User: How does this nanobody sit on its target, the catalytic domain of a Pedobacter resolvase/invertase-type recombinase?

Target: MKEEKFAFGYMRVDNVHDDSVVNEKLKQLKDHCDIHKIEMPMIFAENKAVSGNFTGNAWKDLEMTLAHAEGRVQSIIVNDRDSLTKDMGVYLLKERELKEKYGVTIDIADGKSLKIDHSKGISIN

Starting nanobody: EVQLVESGGGVVQPGGSLRLSCVASRIALSIGSVAWYRQTPGNQRDWLATITTNNIPIYADSVKGRFTVSRDNAKNTVYLQMNSLRPEDTALYYCRDKSFNYWGQGTLVTVSS

This is the structural model for those sequences.
Amino acid sequence: MKEEKFAFGYMRVDNVHDDSVVNEKLKQLKDHCDIHKIEMPMIFAENKAVSGNFTGNAWKDLEMTLAHAEGRVQSIIVNDRDSLTKDMGVYLLKERELKEKYGVTIDIADGKSLKIDHSKGISIN
Amino acid sequence: EVQLVESGGGVVQPGGSLRLSCVASRIALSIGSVAWYRQTPGNQRDWLATITTNNIPIYADSVKGRFTVSRDNAKNTVYLQMNSLRPEDTALYYCRDKSFNYWGQGTLVTVSS
Repeated sequence: MKEEKFAFGYMRVDNVHDDSVVNEKLKQLKDHCDIHKIEMPMIFAENKAVSGNFTGNAWKDLEMTLAHAEGRVQSIIVNDRDSLTKDMGVYLLKERELKEKYGVTIDIADGKSLKIDHSKGISIN
Repeated sequence: EVQLVESGGGVVQPGGSLRLSCVASRIALSIGSVAWYRQTPGNQRDWLATITTNNIPIYADSVKGRFTVSRDNAKNTVYLQMNSLRPEDTALYYCRDKSFNYWGQGTLVTVSS
């Protein structure tokens, strides 16, 4: 039988307490999820200045939560690959680790991979 | 400025129950998931449970089956129902907005015979 699964959002921003910066990046994640019919009921956010390469506290919280989610998480939605790491080797190793350990993939919400044609209607959050 | 305020702590006998509340002020918290933590003297804060924006609970193994987390979005409140309390559950209990890393000041729970 089909299991209901959902996604986690992860973003790095200049200031997690600045609503305008946060909402801009969050909208990108929500738009991706709306288009692909993905439920994303949880997001993890942290400051760029103290994170990167999967070392930040919000990323560590994300992985801890994955370990207790009992396989219910299908993917991690992120704004772009460079916001996780600029080292492609580090990215590929982490992607493999997430897949093998939790069955989780990374989805990039970069708009370029998701050609949204707003002339036919509006994707609305 | 987002504020999280815990309440419902107190003194209870072993085997008893308590319900903690976490009330958020301001709008930013309403779109995030909330987690409960506790801290005993001399130790780091331990994660207990998380409730997602659509009411999906996730529990640490140490409290699964005894604690229940829930949320009432109309009241902007998250609850932690604690049953079958034990002396080792004595701690300062915190709620935390996981999305934007806001913490409450804590509410004390004492379980003593």

Advisor: All structures and outcomes here are computed predictions, not assay measurements. Numbering is sequential along each chain, with no antibody scheme. The binder's CDR2 lies over target Phe6, Pro41 and Met42. CDR3 hydrogen-bonds to the target strand at Ile43 and Ala45, reaches loop residue His17, and forms a salt bridge from binder Arg96 to target Asp61. Framework Trp47 rests on the target helix at Met64 and His68.

User: Binder Thr52 in CDR2 touches target Pro41 and Met42. Can the p.Thr52Met mutant out-bind the starting design?

Advisor: Yes, it is predicted to, and it becomes the current lead. Methionine keeps both contacts and adds target Phe6 and Phe8, while binder Phe100 gains target Met11 and Ala45. The longer, flexible side chain probably reaches an aromatic patch that threonine cannot.

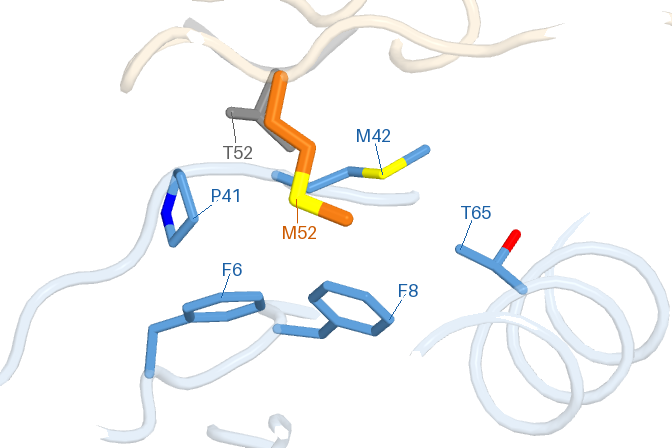
Binder p.Thr52Met beside target Phe6, Phe8, Pro41 and Met42, with the old side chain gray, the new one orange and target residues blue. Each close-up shows one of several predicted models, with close polar atoms joined by dashes; a bond that most other predictions lack is treated as absent in the text.

User: In CDR1, Ile31 grazes target Leu26 and Lys30, and Ser33 contacts target Pro41 and Met42. In CDR3, Arg96 pairs with target Asp61, and Tyr102 touches target His17. How do p.Ile31Leu, p.Ser33Asp, p.Arg96Tyr and p.Tyr102Lys together change affinity?

Advisor: They probably lower it sharply. The mutant has no reliably modelled pose. Removing a salt bridge and introducing new charges could both matter, but no single mutation can be blamed.

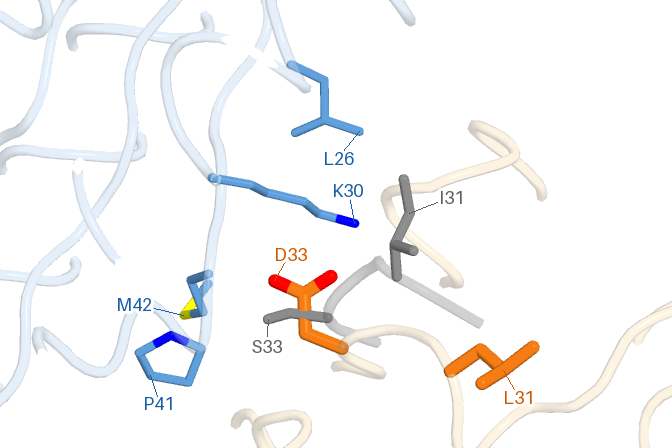
Binder p.Ser33Asp and p.Ile31Leu with target Leu26, Lys30, Pro41 and Met42.

User: Thr50 in CDR2 lies against target Met42. Does p.Thr50Pro help, hurt or do neither?

Advisor: It hurts predicted binding. Proline still touches Met42 and some contacts appear elsewhere, but binder Ser33 loses target Pro41 and Met42, and Ser99 loses its backbone bond to target Ala45. Proline's rigid backbone may distort the surrounding binding surface.

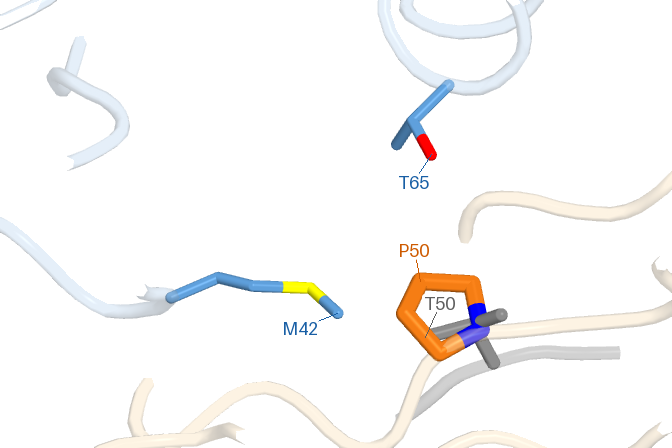
Binder p.Thr50Pro with target Met42 and Thr65.

User: Does p.Tyr102Trp, at the CDR3 contact with target His17, make the binder less effective?

Advisor: No, it is predicted to be about equally effective, so tyrosine stays. Tryptophan also leans on His17, suggesting that either aromatic ring serves.

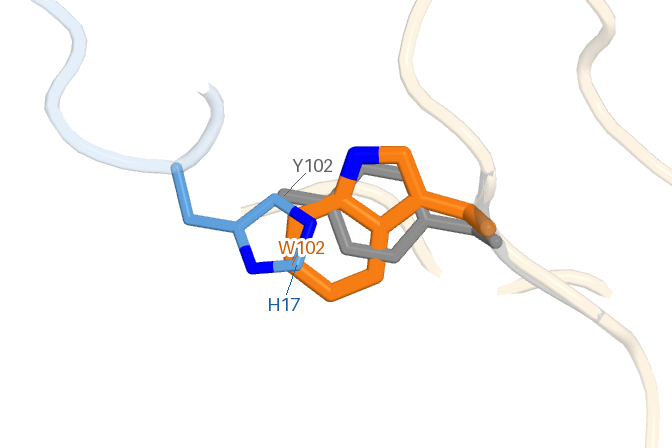
Binder p.Tyr102Trp with target His17.

User: In the current lead, CDR3 Lys98 touches target Met42 and forms a salt bridge with target Asp61. Is p.Lys98Ala an upgrade?

Advisor: Yes, it's a predicted upgrade and is carried forward. Alanine only brushes target Met42 and Ile43, and the salt bridge is gone, so the contacts don't explain the gain. Perhaps confining a long, charged side chain costs more than it returns when binder Arg96 already pairs with Asp61.

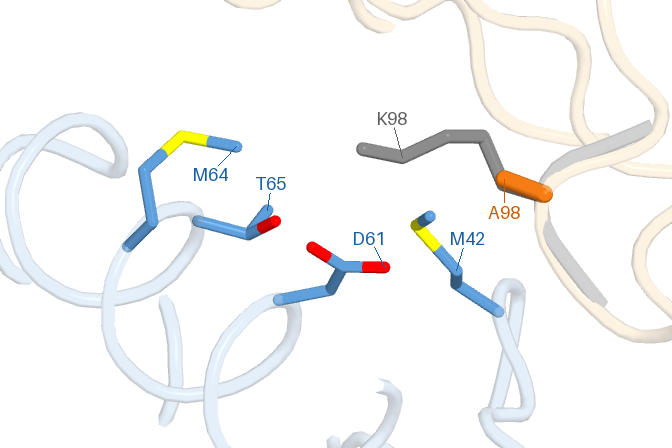
Binder p.Lys98Ala with target Met42, Asp61, Met64 and Thr65.

User: Ala28 in CDR1 and Asn55 in CDR2 make no lasting contact. CDR2 Ile56 touches target Phe6, and Pro57 skims target Arg72. Can a mutant with p.Ala28Ser, p.Asn55Gly, p.Ile56Trp and p.Pro57Leu out-bind the current lead?

Advisor: Yes, by prediction it can, and all four are kept. Trp56 spreads across target Phe6, Phe8, Ala69, Arg72 and Val73, while Met52 gives up Phe6. The other three new residues make no lasting contact. A broad ring plausibly suits this largely hydrophobic patch, though the gain belongs to the set.

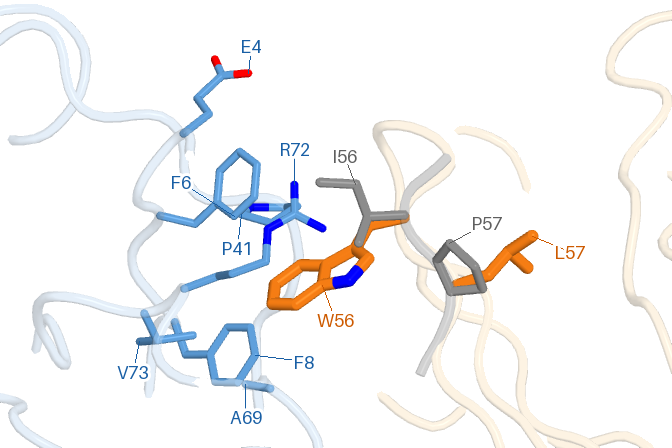
Binder p.Ile56Trp and p.Pro57Leu with target Phe6, Phe8, Ala69, Arg72 and Val73.

User: Ser33 in CDR1 rests on target Met42. What does p.Ser33Gly do to affinity?

Advisor: It probably leaves it unchanged, and serine stays. Glycine scarcely reaches Met42, so the serine side chain seems to contribute little.

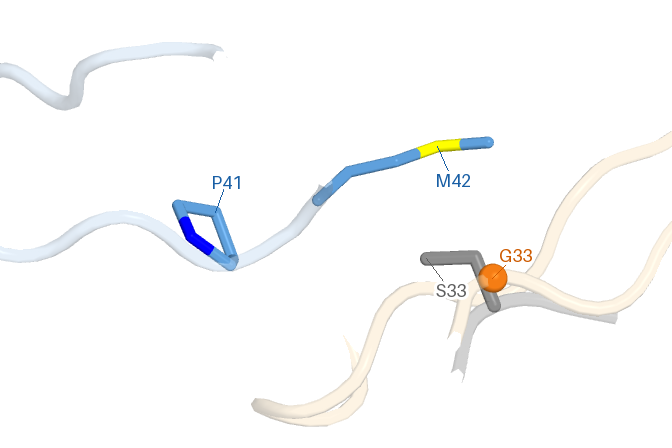
Binder p.Ser33Gly with target Pro41 and Met42.

User: CDR3 Ser99 sits against target Ile43, hydrogen-bonds to its backbone, and makes a backbone-to-backbone bond with target Ala45. How would you rate p.Ser99Tyr?

Advisor: It hurts predicted binding badly. Tyrosine touches target Leu26 and Ile43 but loses both hydrogen bonds, and binder Phe100 comes off Ile43 and Ala45. The ring probably keeps CDR3 from lying close to the strand.

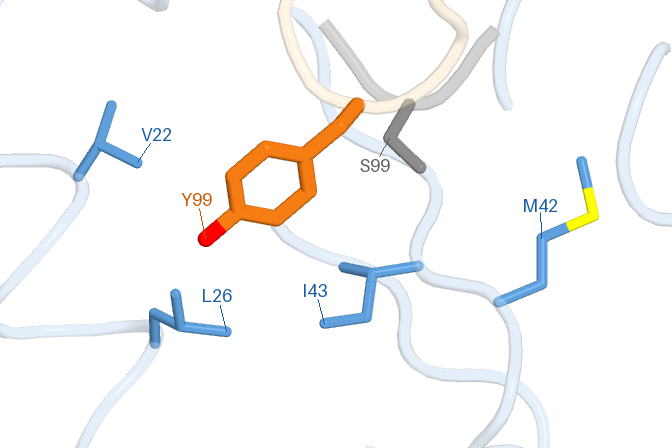
Binder p.Ser99Tyr with target Val22, Leu26, Met42 and Ile43.

User: Does p.Ser99Phe, replacing that same strand-bonding serine, render the binder less effective?

Advisor: Yes, less effective in the prediction, though the drop is smaller than with tyrosine. Phenylalanine touches target Met11, Ile43 and Ala45, but both hydrogen bonds vanish and binder Phe100 loses its packing. Added hydrophobic contact apparently cannot replace serine's close fit.

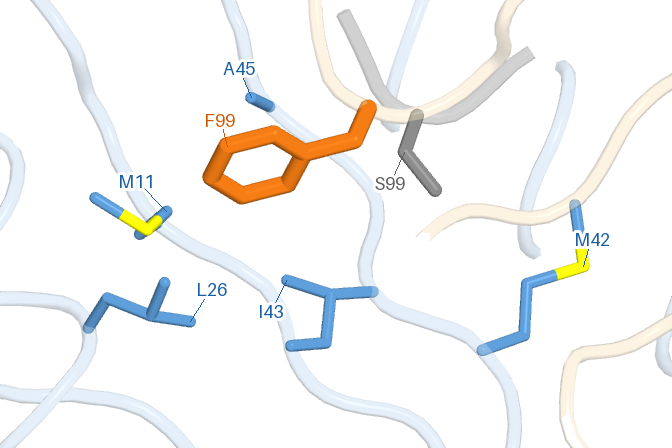
Binder p.Ser99Phe with target Met11, Ile43 and Ala45.

User: Met52 now covers target Phe8, Pro41 and Met42. Is the reversion p.Met52Thr an upgrade on the current lead?

Advisor: No, it's a large predicted downgrade. Threonine loses Phe8, and binder Ser99 and Phe100 lose packing along the target strand. Methionine's reach appears to matter even with Trp56 present, and may help seat CDR3.

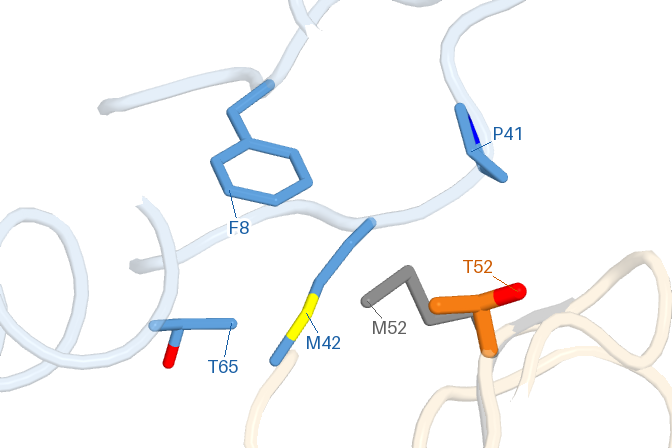
Binder p.Met52Thr with target Phe8, Pro41 and Met42.

User: CDR3 Phe100 nestles against target Val22, Ile43 and Ala45, and its backbone bonds to target His17. Can the p.Phe100Asn mutant out-bind the current lead?

Advisor: No, it is predicted to fall far short. Asparagine bonds to target Lys30 instead, the pose shifts, and binder Thr53 loses its hydrogen bonds to target Pro41. A small polar group probably cannot hold this hydrophobic site.

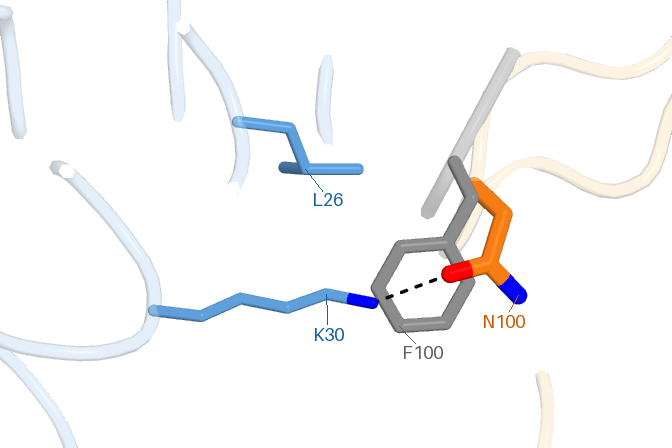
Binder p.Phe100Asn with target Leu26 and Lys30, the old binder overlaid on the new pose.

User: And how does p.Phe100Val, at that same hydrophobic site, change affinity?

Advisor: It probably lowers it greatly. Valine makes no stable contact, and binder Ser99 loses its hold on target Ile43. Hydrophobicity alone seems insufficient without phenylalanine's size or shape.

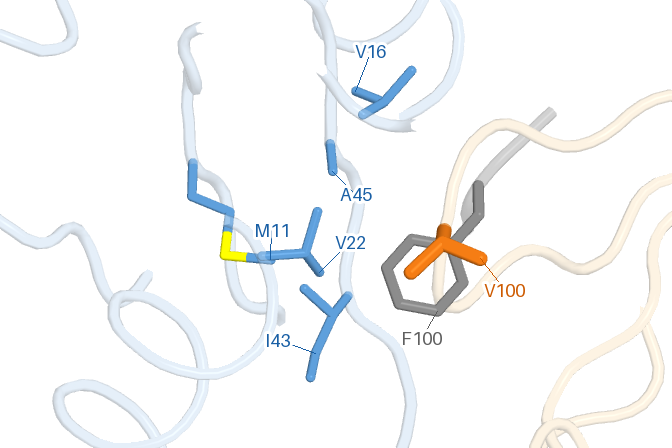
Binder p.Phe100Val with target Met11, Val22, Ile43 and Ala45.

User: CDR2 Thr53 touches target Pro41 and bonds to its backbone through both side chain and main chain. Is p.Thr53Ser helpful, harmful or neutral?

Advisor: Neutral, as predicted, so threonine stays. Serine keeps both hydrogen bonds but loses the packing, suggesting that threonine's methyl group is dispensable.

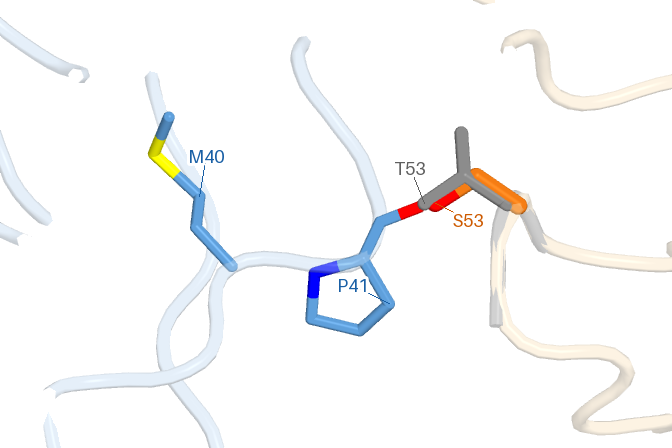
Binder p.Thr53Ser with target Met40 and Pro41.

User: Does p.Thr53Val, which removes the hydroxyl bonded to target Pro41, weaken the binder?

Advisor: No, predicted binding is about the same, and the current lead stands. Valine keeps the packing and the main-chain bond. Serine, threonine and valine all share that bond, so it may matter more than either side-chain contact.

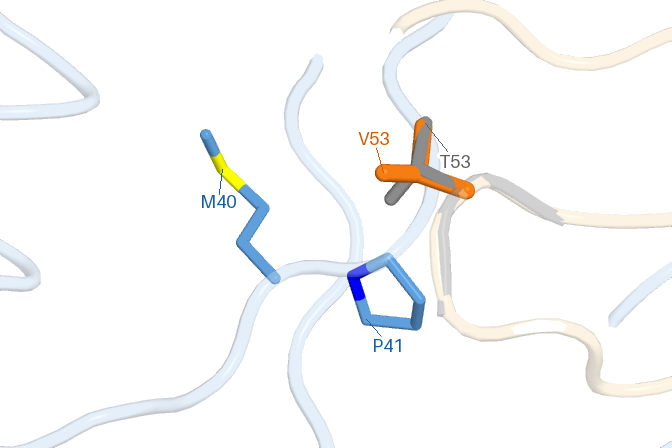
Binder p.Thr53Val with target Met40 and Pro41.

User: Tyr102 still leans on target His17. Is p.Tyr102Gln an upgrade?

Advisor: No, the prediction is a steep downgrade. Glutamine hardly meets His17, and binder Phe100 loses both its bond to His17 and its contact with target Ala45. Since tryptophan is tolerated, an aromatic ring here probably steadies CDR3 against the histidine.

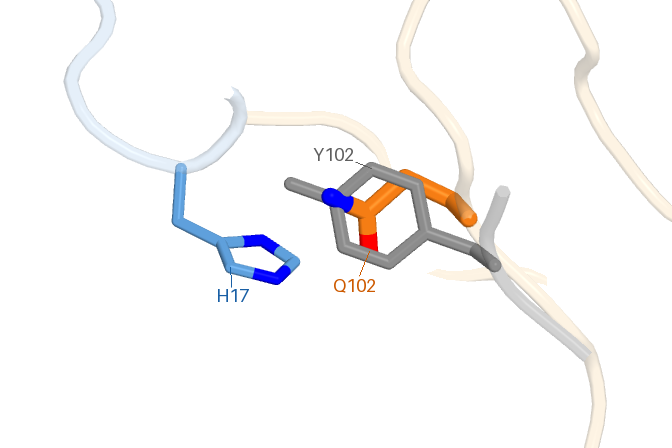
Binder p.Tyr102Gln with target His17.

User: Binder Thr53 holds target Pro41, Trp56 covers the patch around target Phe6 and Phe8, Phe100 fills the site by target Val22, and Tyr102 meets target His17. Can p.Thr53Tyr, p.Trp56Thr, p.Phe100Glu and p.Tyr102Asp together beat the current lead?

Advisor: No, the mutant falls far short in predicted binding. The pose shifts, Thr56 retains only Phe6, and neither acidic residue finds a stable partner, although Tyr53 keeps the main-chain bond. Losing three aromatic contacts is a likely cause, but their shares cannot be separated.

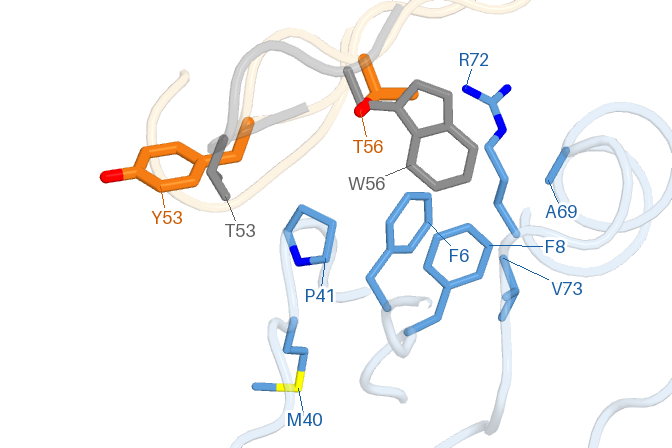
Binder p.Trp56Thr and p.Thr53Tyr with target Phe6, Phe8, Pro41, Ala69, Arg72 and Val73.

User: Trp56 spans target Phe6, Phe8, Ala69, Arg72 and Val73. How does p.Trp56Lys alone affect affinity?

Advisor: It probably lowers it a great deal. Lysine reaches only Phe6, the pose moves, and binder Met52 trades Phe8 for Phe6. A slender, positive side chain seems poorly suited to a broad hydrophobic patch bordered by arginine.

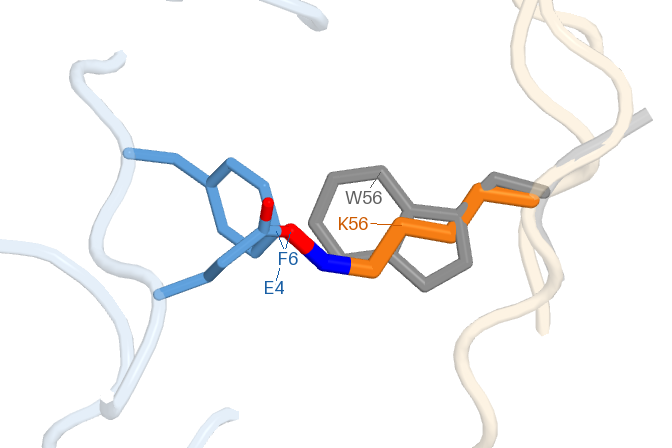
Binder p.Trp56Lys with target Glu4 and Phe6, the old binder overlaid on the new pose.

User: CDR2 Asn54 hydrogen-bonds to target Glu39 and lies against it and target Pro41. What is your rating for p.Asn54Gln?

Advisor: It hurts predicted binding severely. Glutamine still touches Glu39 but loses the hydrogen bond and Pro41. Binder Trp56 leaves target Phe8 and Ala69 for Glu4 and Glu39, and Met52 also loses Phe8. One extra methylene apparently upsets the fit of the whole loop.

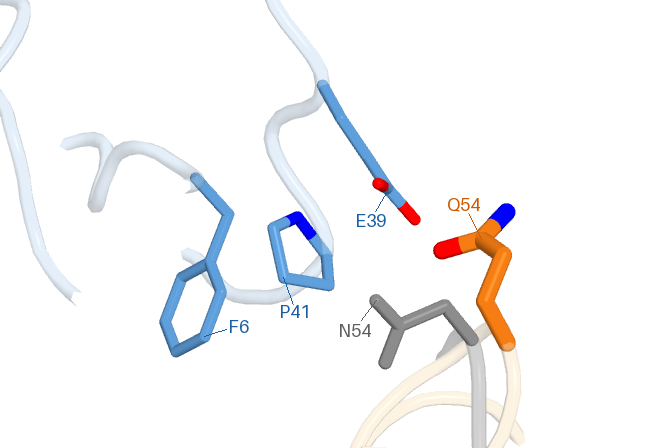
Binder p.Asn54Gln with target Phe6, Glu39 and Pro41.

User: CDR2 Ile58 rests on the target helix at Thr65 and His68. Does p.Ile58Thr make the binder less effective?

Advisor: Yes, it is expected to be less effective. Threonine keeps His68 but loses Thr65, probably because the shorter, more polar side chain covers less of the helix.

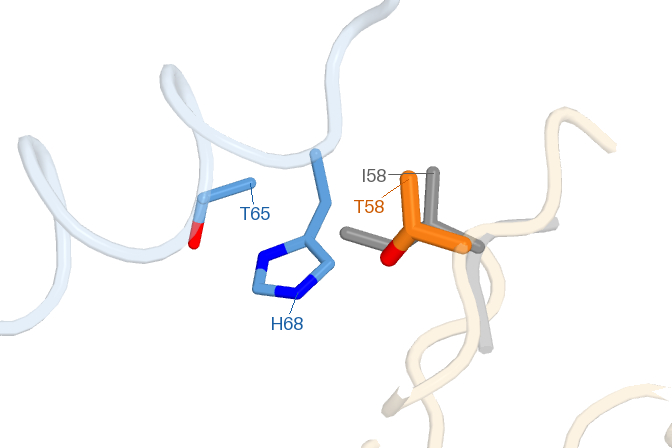
Binder p.Ile58Thr with target Thr65 and His68.

User: Which design is best overall?

Advisor: The one carrying p.Ala28Ser, p.Thr52Met, p.Asn55Gly, p.Ile56Trp, p.Pro57Leu and p.Lys98Ala. It is predicted to bind far better than the starting design, with a confidently modelled interface.

Final nanobody: EVQLVESGGGVVQPGGSLRLSCVASRISLSIGSVAWYRQTPGNQRDWLATIMTNGWLIYADSVKGRFTVSRDNAKNTVYLQMNSLRPEDTALYYCRDASFNYWGQGTLVTVSS

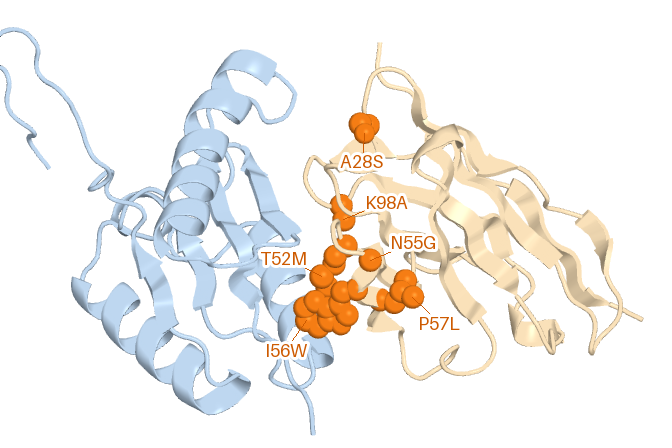
The final complex, with the target pale blue, the binder pale orange and side chains that differ from the start as orange spheres.

User: What does this target want from a binder?

Advisor: The predictions favor hydrophobic coverage of two patches, joined by close hydrogen bonding along the target from Glu39 to Ala45. Around target Phe6 and Phe8, they favor a long methionine at binder position 52 and a broad tryptophan at 56, with asparagine at 54 bonding to target Glu39 and isoleucine at 58 against the helix. At target Val22, Ile43 and Ala45, they favor phenylalanine at binder 100, flanked by a small, hydrogen-bonding serine at 99 and an aromatic ring at 102 for target His17.

Binder positions 33 and 53 tolerate the small replacements tried, and alanine is preferred to lysine at 98. Binder Arg96 keeps its salt bridge to target Asp61, though its contribution is never isolated. The predictions argue against proline at binder 50, bulky rings at 99, a longer amide at 54, threonine at 52 or 58, and swapping the aromatics at 56, 100 or 102 for smaller or charged side chains.